A Minibinder Against the Methyltransferase RlmH, Followed One Substitution at a Time

Target, ribosomal RNA large subunit methyltransferase H from Ruminiclostridium cellulolyticum (possibly one domain of it): MKITIAAVGKLKEKYLKEAVSEYSKRLSRFTEIEIIEVDDEYAPDSLSVAQESQVKKKEAERLLKRVKQGSYVVLLDLAGEQTTSSGFSAKLENVMLSGNSHITFIIGGSLGLDQSLIKVADYRLCLSKMTYPHQLARVILMEQIYRAFKIIKNETYHK
Starting binder, a 65-residue minibinder: QSVISRMIDLYDDVMEEFEGVDDDPIFLKMLIKFLSINGEDVGEESKKKRKKLIKRFKEKLKKLQ

This is the structural model for those sequences.
Amino acid sequence: MKITIAAVGKLKEKYLKEAVSEYSKRLSRFTEIEIIEVDDEYAPDSLSVAQESQVKKKEAERLLKRVKQGSYVVLLDLAGEQTTSSGFSAKLENVMLSGNSHITFIIGGSLGLDQSLIKVADYRLCLSKMTYPHQLARVILMEQIYRAFKIIKNETYHK
Amino acid sequence: QSVISRMIDLYDDVMEEFEGVDDDPIFLKMLIKFLSINGEDVGEESKKKRKKLIKRFKEKLKKLQ
Repeated sequence: MKITIAAVGKLKEKYLKEAVSEYSKRLSRFTEIEIIEVDDEYAPDSLSVAQESQVKKKEAERLLKRVKQGSYVVLLDLAGEQTTSSGFSAKLENVMLSGNSHITFIIGGSLGLDQSLIKVADYRLCLSKMTYPHQLARVILMEQIYRAFKIIKNETYHK
Repeated sequence: QSVISRMIDLYDDVMEEFEGVDDDPIFLKMLIKFLSINGEDVGEESKKKRKKLIKRFKEKLKKLQ
């Protein structure tokens, strides 16, 4: 079992990097875990619609180059399905039981998602309908993945 | 209204979606640092809530350690 998190941009602060490192260590007991950071595209505050689309397209191209063919693709998307932690754990378990040995989570940039990412997604996940600081997205996702494995493992051991 | 200010104002609503995440010392340490560096937003009520949240998280972290 392998999980890849492919995200636009580098974490800027040490405390965020440390949180990601600790969740990676916890996850390594359940799955191979890989975190890929692609460069964000420069975007001044005053962009036209066309300029925003070009930024999103370039960031999506960088992400898609890192997505291995045959992985199950989960796109983090505000328009996606919002679930509980138990609902998310059930989804992940079903994906694995369906013969998927590699799951790739995609986190887009601050300007949003190009259509090319939506087209390749096998599942669109909404972590929260409320927006939260982009720098927190990776930490929240990793905690939720860890929680999902704890739920799956506990149910398995009771049987 | 900034993303950070909205997160502070609606923290309990947001964290309800992430069940028990604030019972994890790793996440709690990260939140304390995040709010300590950020959240100097303009609303006076948001500043008060930020201070209360940081205090709450520090007390909770102490109990978990």

The target enzyme methylates ribosomal RNA. The binder meets it with two helices and the loop that joins them. On helix 1, V3 and M7 lay against the target's Y132 and P133, M7 also reached L136, and L10 and V14 covered M130. Near the end of that helix, E17 hydrogen-bonded to Q82 and S128. In the loop, F18 sat among L127, S128, I140 and Q144, the backbones of E19 and G20 hydrogen-bonded to R147, V21 touched E143, and D24 paired with the target's R26 and hydrogen-bonded to Y23. On helix 2, I26 and F27 covered the stretch from A19 to R26 and the patch formed by V139, I140 and E143. M30 and F34 filled the space around Y15 and L136, while K33 and I37 rested on Y15.

Every structure and every outcome below was computed, not measured: the changes in binding come from a structure prediction model's own score for the interface of each variant. Each variant is compared with the parent, the best design up to that point.

The first variant carried E17F and F34I. In the parent, E17 on helix 1 hydrogen-bonded to Q82 and S128, and F34 on helix 2 packed against Y15, P133 and L136. As a result of E17F and F34I, predicted affinity decreased by a large margin, and the parent was kept. The model could not place either new side chain reliably, so there are no new contacts to compare. One substitution put a greasy ring among polar partners and the other removed a ring from a greasy site; either may have hurt, and the pair does not show which.

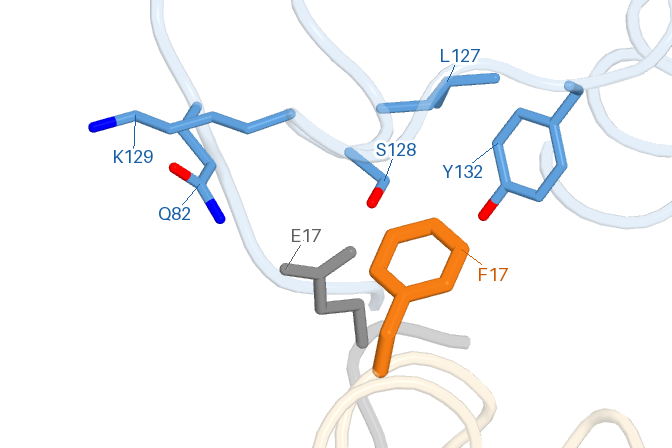
Close-up of E17F, with the old side chain in gray, the new one in orange and target residues including Q82 and S128 in blue. Throughout, dashed lines are the polar contacts of just the one model drawn; only those that persist from model to model count as bonds in the text.

The next variant carried M7F alone. M7, on the face of helix 1 turned toward the target, packed against P133 and L136. For the binder carrying M7F, the predicted association with the target was favored over the parent, and this variant became the new parent. F7 kept both contacts and added Y132. A likely reason is that a broad aromatic side chain suits a site lined by a tyrosine, a proline and a leucine.

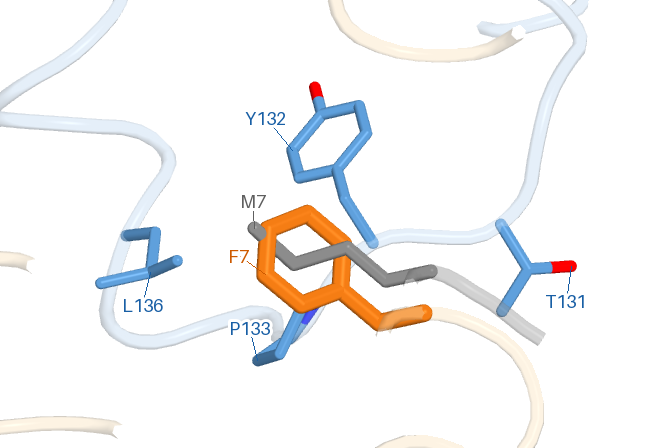
Close-up of M7F beside the target's Y132, P133 and L136.

V3T came next, near the start of helix 1, where V3 packed against T131 and P133. For the V3T variant, we'd expect binding to be on par with the parent's, and the parent stayed in place. T3 touched the same two residues, although the backbone hydrogen bond from G20 to R147 was no longer seen. Threonine is close to valine in size, which probably explains why so little changed.

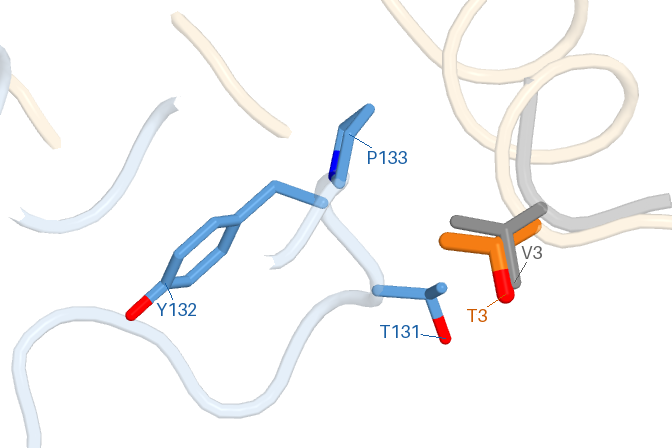
Close-up of V3T with the target's T131, Y132 and P133.

The following variant carried I26D. I26, at the start of helix 2, packed against the target's A19, E22, Y23 and R26. As a result of I26D, predicted affinity decreased sharply, and the parent was kept. D26 formed a salt bridge with the target's R26, but it also sat close to the like charge of E22 and lost its contacts with A19 and Y23. The whole pose shifted, and contacts from E19 to S85 and from D24 to Y157 disappeared. The likely reason is that one salt bridge did not repay the loss of a greasy side chain and the new repulsion.

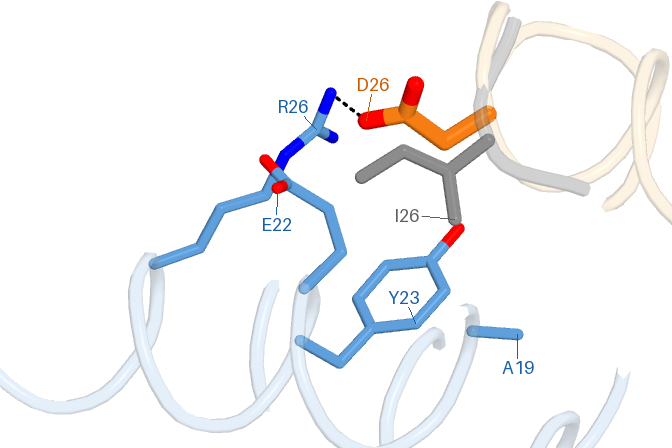
Close-up of I26D with the target's A19, E22, Y23 and R26.

Two neighbors in the loop then changed together, F18V and E19L. F18 packed against L127, S128, I140 and Q144, and its backbone hydrogen-bonded to Q144. E19 packed on T84 and S85, its side chain hydrogen-bonded to S85, and its backbone hydrogen-bonded to R147. For the binder carrying F18V and E19L, the predicted association was disfavored relative to the parent, which was kept. V18 made only faint contact with residues 82 to 85, L19 moved to Q144, and E17 lost its hydrogen bonds to Q82 and S128. Valine is probably too small to replace the phenylalanine, though the share owed to E19L cannot be separated.

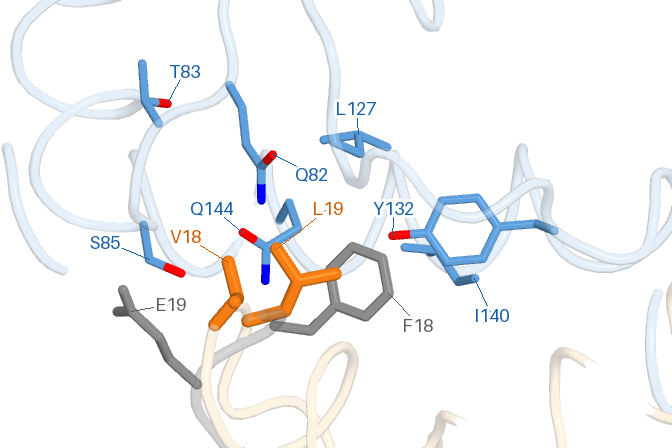
Close-up of F18V and E19L with target residues including S85, L127, I140 and Q144.

The next variant carried V3L and V14A, both on helix 1. V3 touched T131 and P133, and V14 packed against M130. For the V3L and V14A variant, we'd expect binding to be weaker than the parent's, and the parent was retained. L3 gained contact with Y132. A14 still touched M130, added Y132, and made backbone hydrogen bonds to S128 and Y132. Elsewhere, E19 lost its contacts with S85 and F34 lost Q135. The local contacts grew, so they do not explain the result; the losses farther away may be part of it.

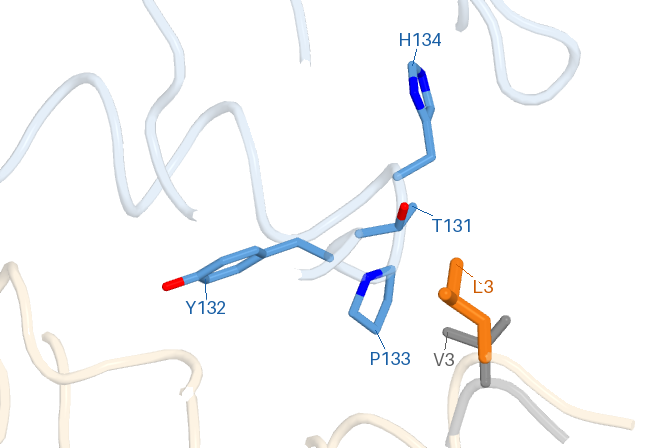
Close-up of V3L with target residues including T131, Y132 and P133.

V3M and F7I were then tried together. V3 again touched T131 and P133, while F7 packed against Y132, P133 and L136. As a result of V3M and F7I, predicted affinity decreased greatly, and the parent did not change. M3 added Y132 to its contacts. I7 reached M130, Y132 and P133 but no longer L136. Losing the aromatic ring at position 7 is a plausible cause, although V3M changed at the same time.

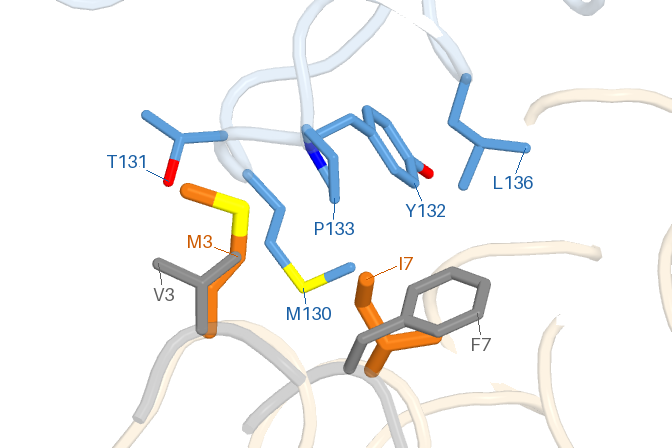
Close-up of V3M and F7I with target residues including Y132, P133 and L136.

The next pair was F7A and N38D. F7 made the contacts just described, and N38, in the loop after helix 2, hydrogen-bonded to Y15. For the binder carrying F7A and N38D, the predicted association was strongly disfavored relative to the parent, which stayed. A7 touched only P133, and D38 had no steady contact with the target. Both changes removed something, but alanine's small size left much of the site at position 7 uncovered, a likely contributor.

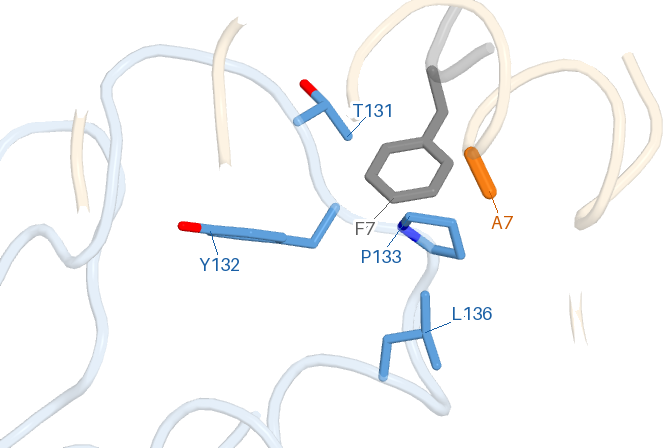
Close-up of F7A with the target's T131, Y132, P133 and L136.

F34Y was tested alone. F34, on helix 2, packed against Y15, P133, Q135 and L136. For the F34Y variant, we'd expect binding to be on par with the parent's, and the parent was kept. Y34 held all four contacts, and R6 gained a hydrogen bond to T131. Tyrosine keeps the aromatic ring, which probably accounts for the even result.

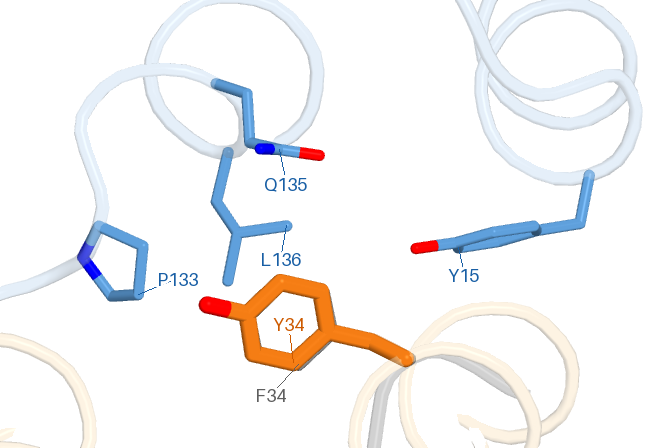
Close-up of F34Y with the target's Y15, P133, Q135 and L136.

F7V and D24E followed as a pair. F7 packed against Y132, P133 and L136. D24, in the loop, formed a salt bridge with the target's R26 and hydrogen-bonded to Y23 and Y157, with the like charge of E143 nearby. As a result of F7V and D24E, predicted affinity decreased by a large margin, and the parent remained. Neither new side chain was placed reliably. Valine is smaller than phenylalanine and has no ring, which may have mattered; the effect of the longer acid at position 24 is unresolved.

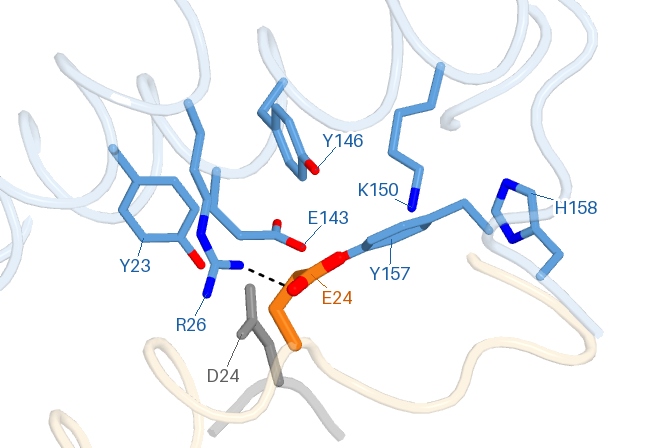
Close-up of D24E with target residues including Y23, R26, E143 and Y157.

I4T changed a residue of helix 1 that only grazed P133. For the binder carrying I4T, the predicted association was on par with the parent's, and the parent stayed. T4 grazed P133 in the same way, and the backbone hydrogen bond from G20 to R147 was lost. A side chain with so little contact probably has little to lose.

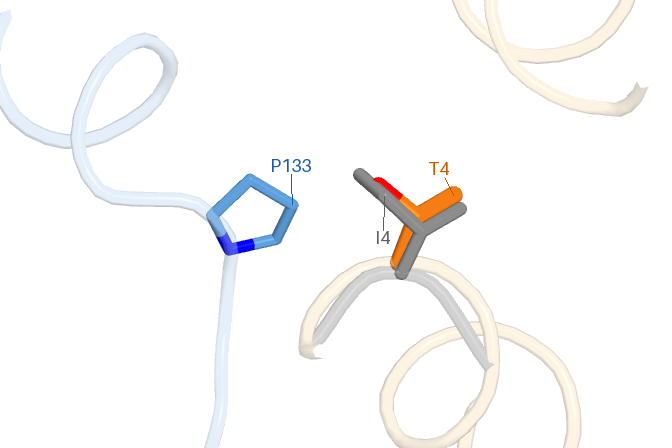
Close-up of I4T with the target's P133.

V21A and E40K were made together. V21, in the loop between the helices, packed against E143, while E40, in the loop beyond helix 2, had no steady contact with the target. For the V21A and E40K variant, we'd expect binding to be stronger than the parent's, and it became the new parent. A21 still touched E143, F27 now did so too, and D24 no longer sat close to that residue's like charge. K40 remained without steady contact. Easing that repulsion may have helped, but the pair does not show which substitution mattered.

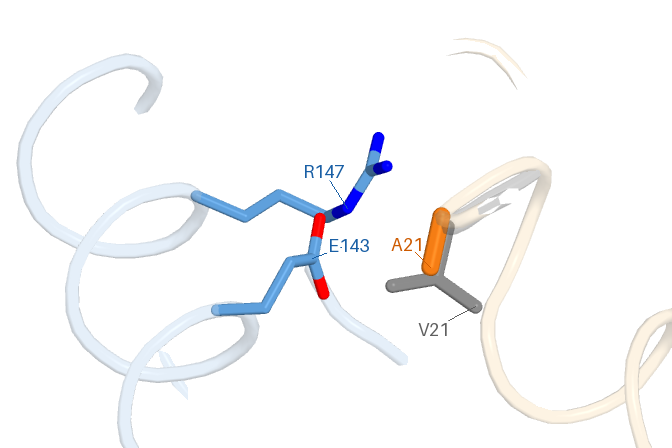
Close-up of V21A with the target's E143 and R147.

I37L was tried on helix 2, where I37 packed against Y15. As a result of I37L, predicted affinity held, and the parent was unchanged. L37 packed against Y15 as before. The two side chains are equally greasy and of the same size, which fits the result.

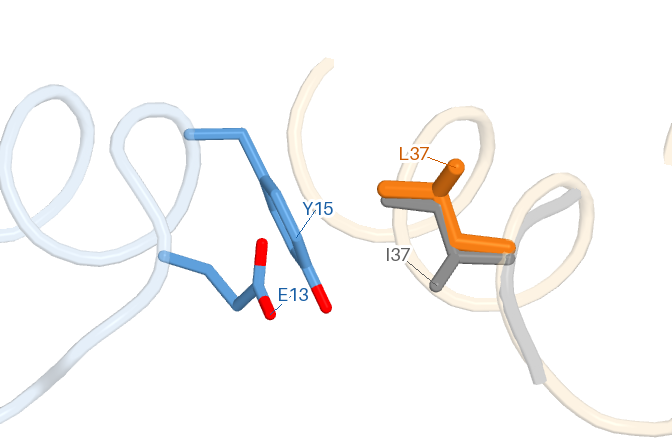
Close-up of I37L with the target's E13 and Y15.

The next variant carried E17I and E19M. E17 hydrogen-bonded to Q82 and S128; E19 packed on S85 and hydrogen-bonded to it, and its backbone hydrogen-bonded to R147. For the binder carrying E17I and E19M, the predicted association was disfavored relative to the parent, which was kept. I17 had no steady contact. M19 packed against T84 and Q144 and made a backbone hydrogen bond to Q144, while F18 lost its contacts with L127 and Q144. Isoleucine cannot hydrogen-bond through its side chain, a likely part of the loss.

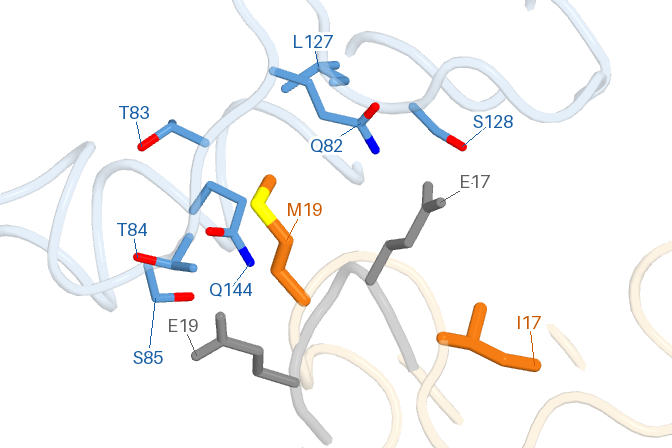
Close-up of E17I and E19M with target residues including Q82, S85, S128 and Q144.

The same two positions were changed again, this time to E17Q and E19P, from the same parent contacts. For the E17Q and E19P variant, we'd expect binding to be stronger than the parent's, and it became the new parent. Q17 kept a hydrogen bond to Q82, added one to the backbone of T83, and packed against Q82 and S128. P19 only brushed S85 and R147. A polar, uncharged side chain appears to suit position 17, though the part played by E19P is not isolated.

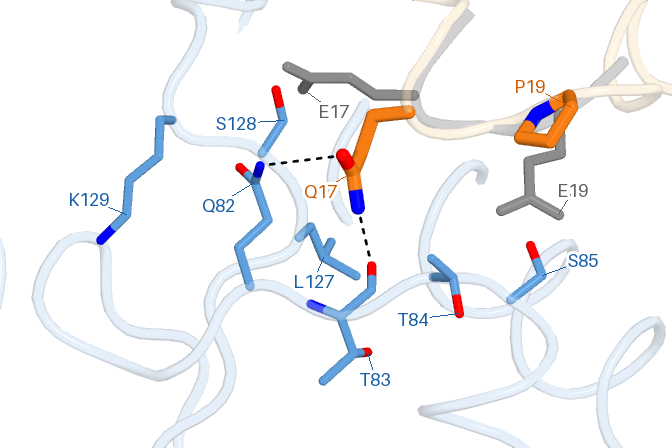
Close-up of E17Q and E19P with target residues including Q82, T83, S85 and S128.

R6D and F27R were then combined. R6, on helix 1, scarcely met T131, whereas F27, on helix 2, packed against V139, I140 and E143. As a result of R6D and F27R, predicted affinity decreased severely, and the parent was kept. Neither new side chain was placed reliably. Putting a charge where a ring had covered V139 and I140 is the likelier cause, but R6D cannot be excluded.

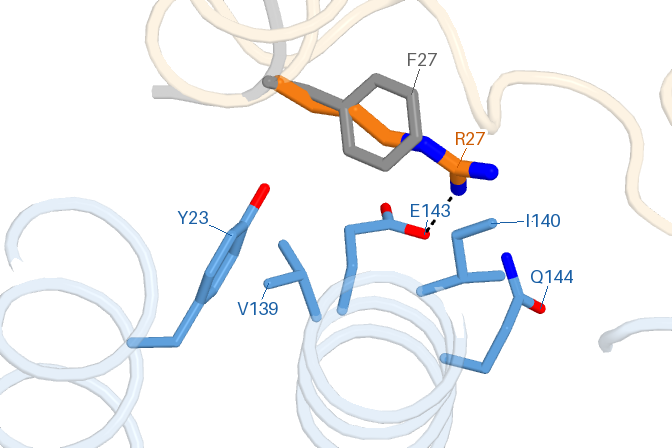
Close-up of F27R with target residues including V139, I140 and E143.

The best design overall was therefore the parent at this point, carrying M7F, E17Q, E19P, V21A and E40K, and its predicted binding was far stronger than the starting design's.

Final binder: QSVISRFIDLYDDVMEQFPGADDDPIFLKMLIKFLSINGKDVGEESKKKRKKLIKRFKEKLKKLQ

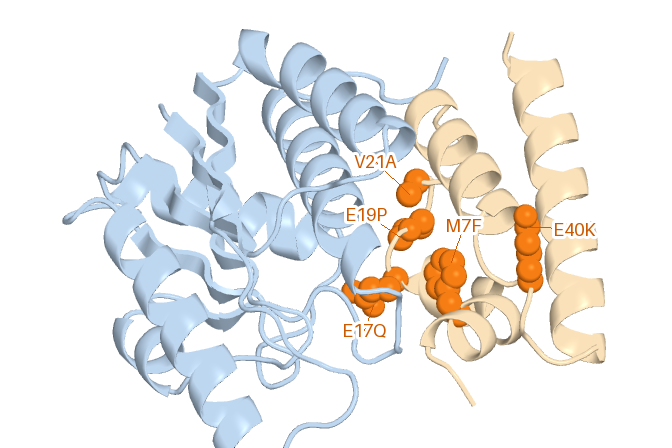
The whole final complex, with the target in pale blue, the binder in pale orange and the side chains that differ from the start as orange spheres.

For this target, the predictions favor a binder that covers a mostly greasy surface with large side chains and meets its polar edge with matching chemistry. Position 7 calls for an aromatic residue against Y132, P133 and L136: phenylalanine improved on methionine by itself, and the variants with isoleucine, alanine or valine there all fared much worse, each alongside a second change. Position 34 accepts phenylalanine or tyrosine against Y15, P133 and L136. Phenylalanine at 18 and 27 is worth keeping, though the evidence comes from paired changes. Position 26 needs a greasy side chain; aspartate there, tested alone, was costly beside E22.

Position 17 appears to want a polar side chain that can hydrogen-bond near Q82, with glutamine the best seen and phenylalanine and isoleucine best avoided. Position 19 did well as proline and poorly as leucine or methionine, always with a partner change. An aspartate at 24 is a sensible choice opposite the target's R26 and Y23, and a small residue at 21 is compatible with E143 nearby. Positions 4 and 37 tolerated the similar-sized swaps tried, as did position 3 with threonine, which leaves them freer for other design needs. Above all, avoid shrinking the large side chains that fill the greasy sites, or placing charges there.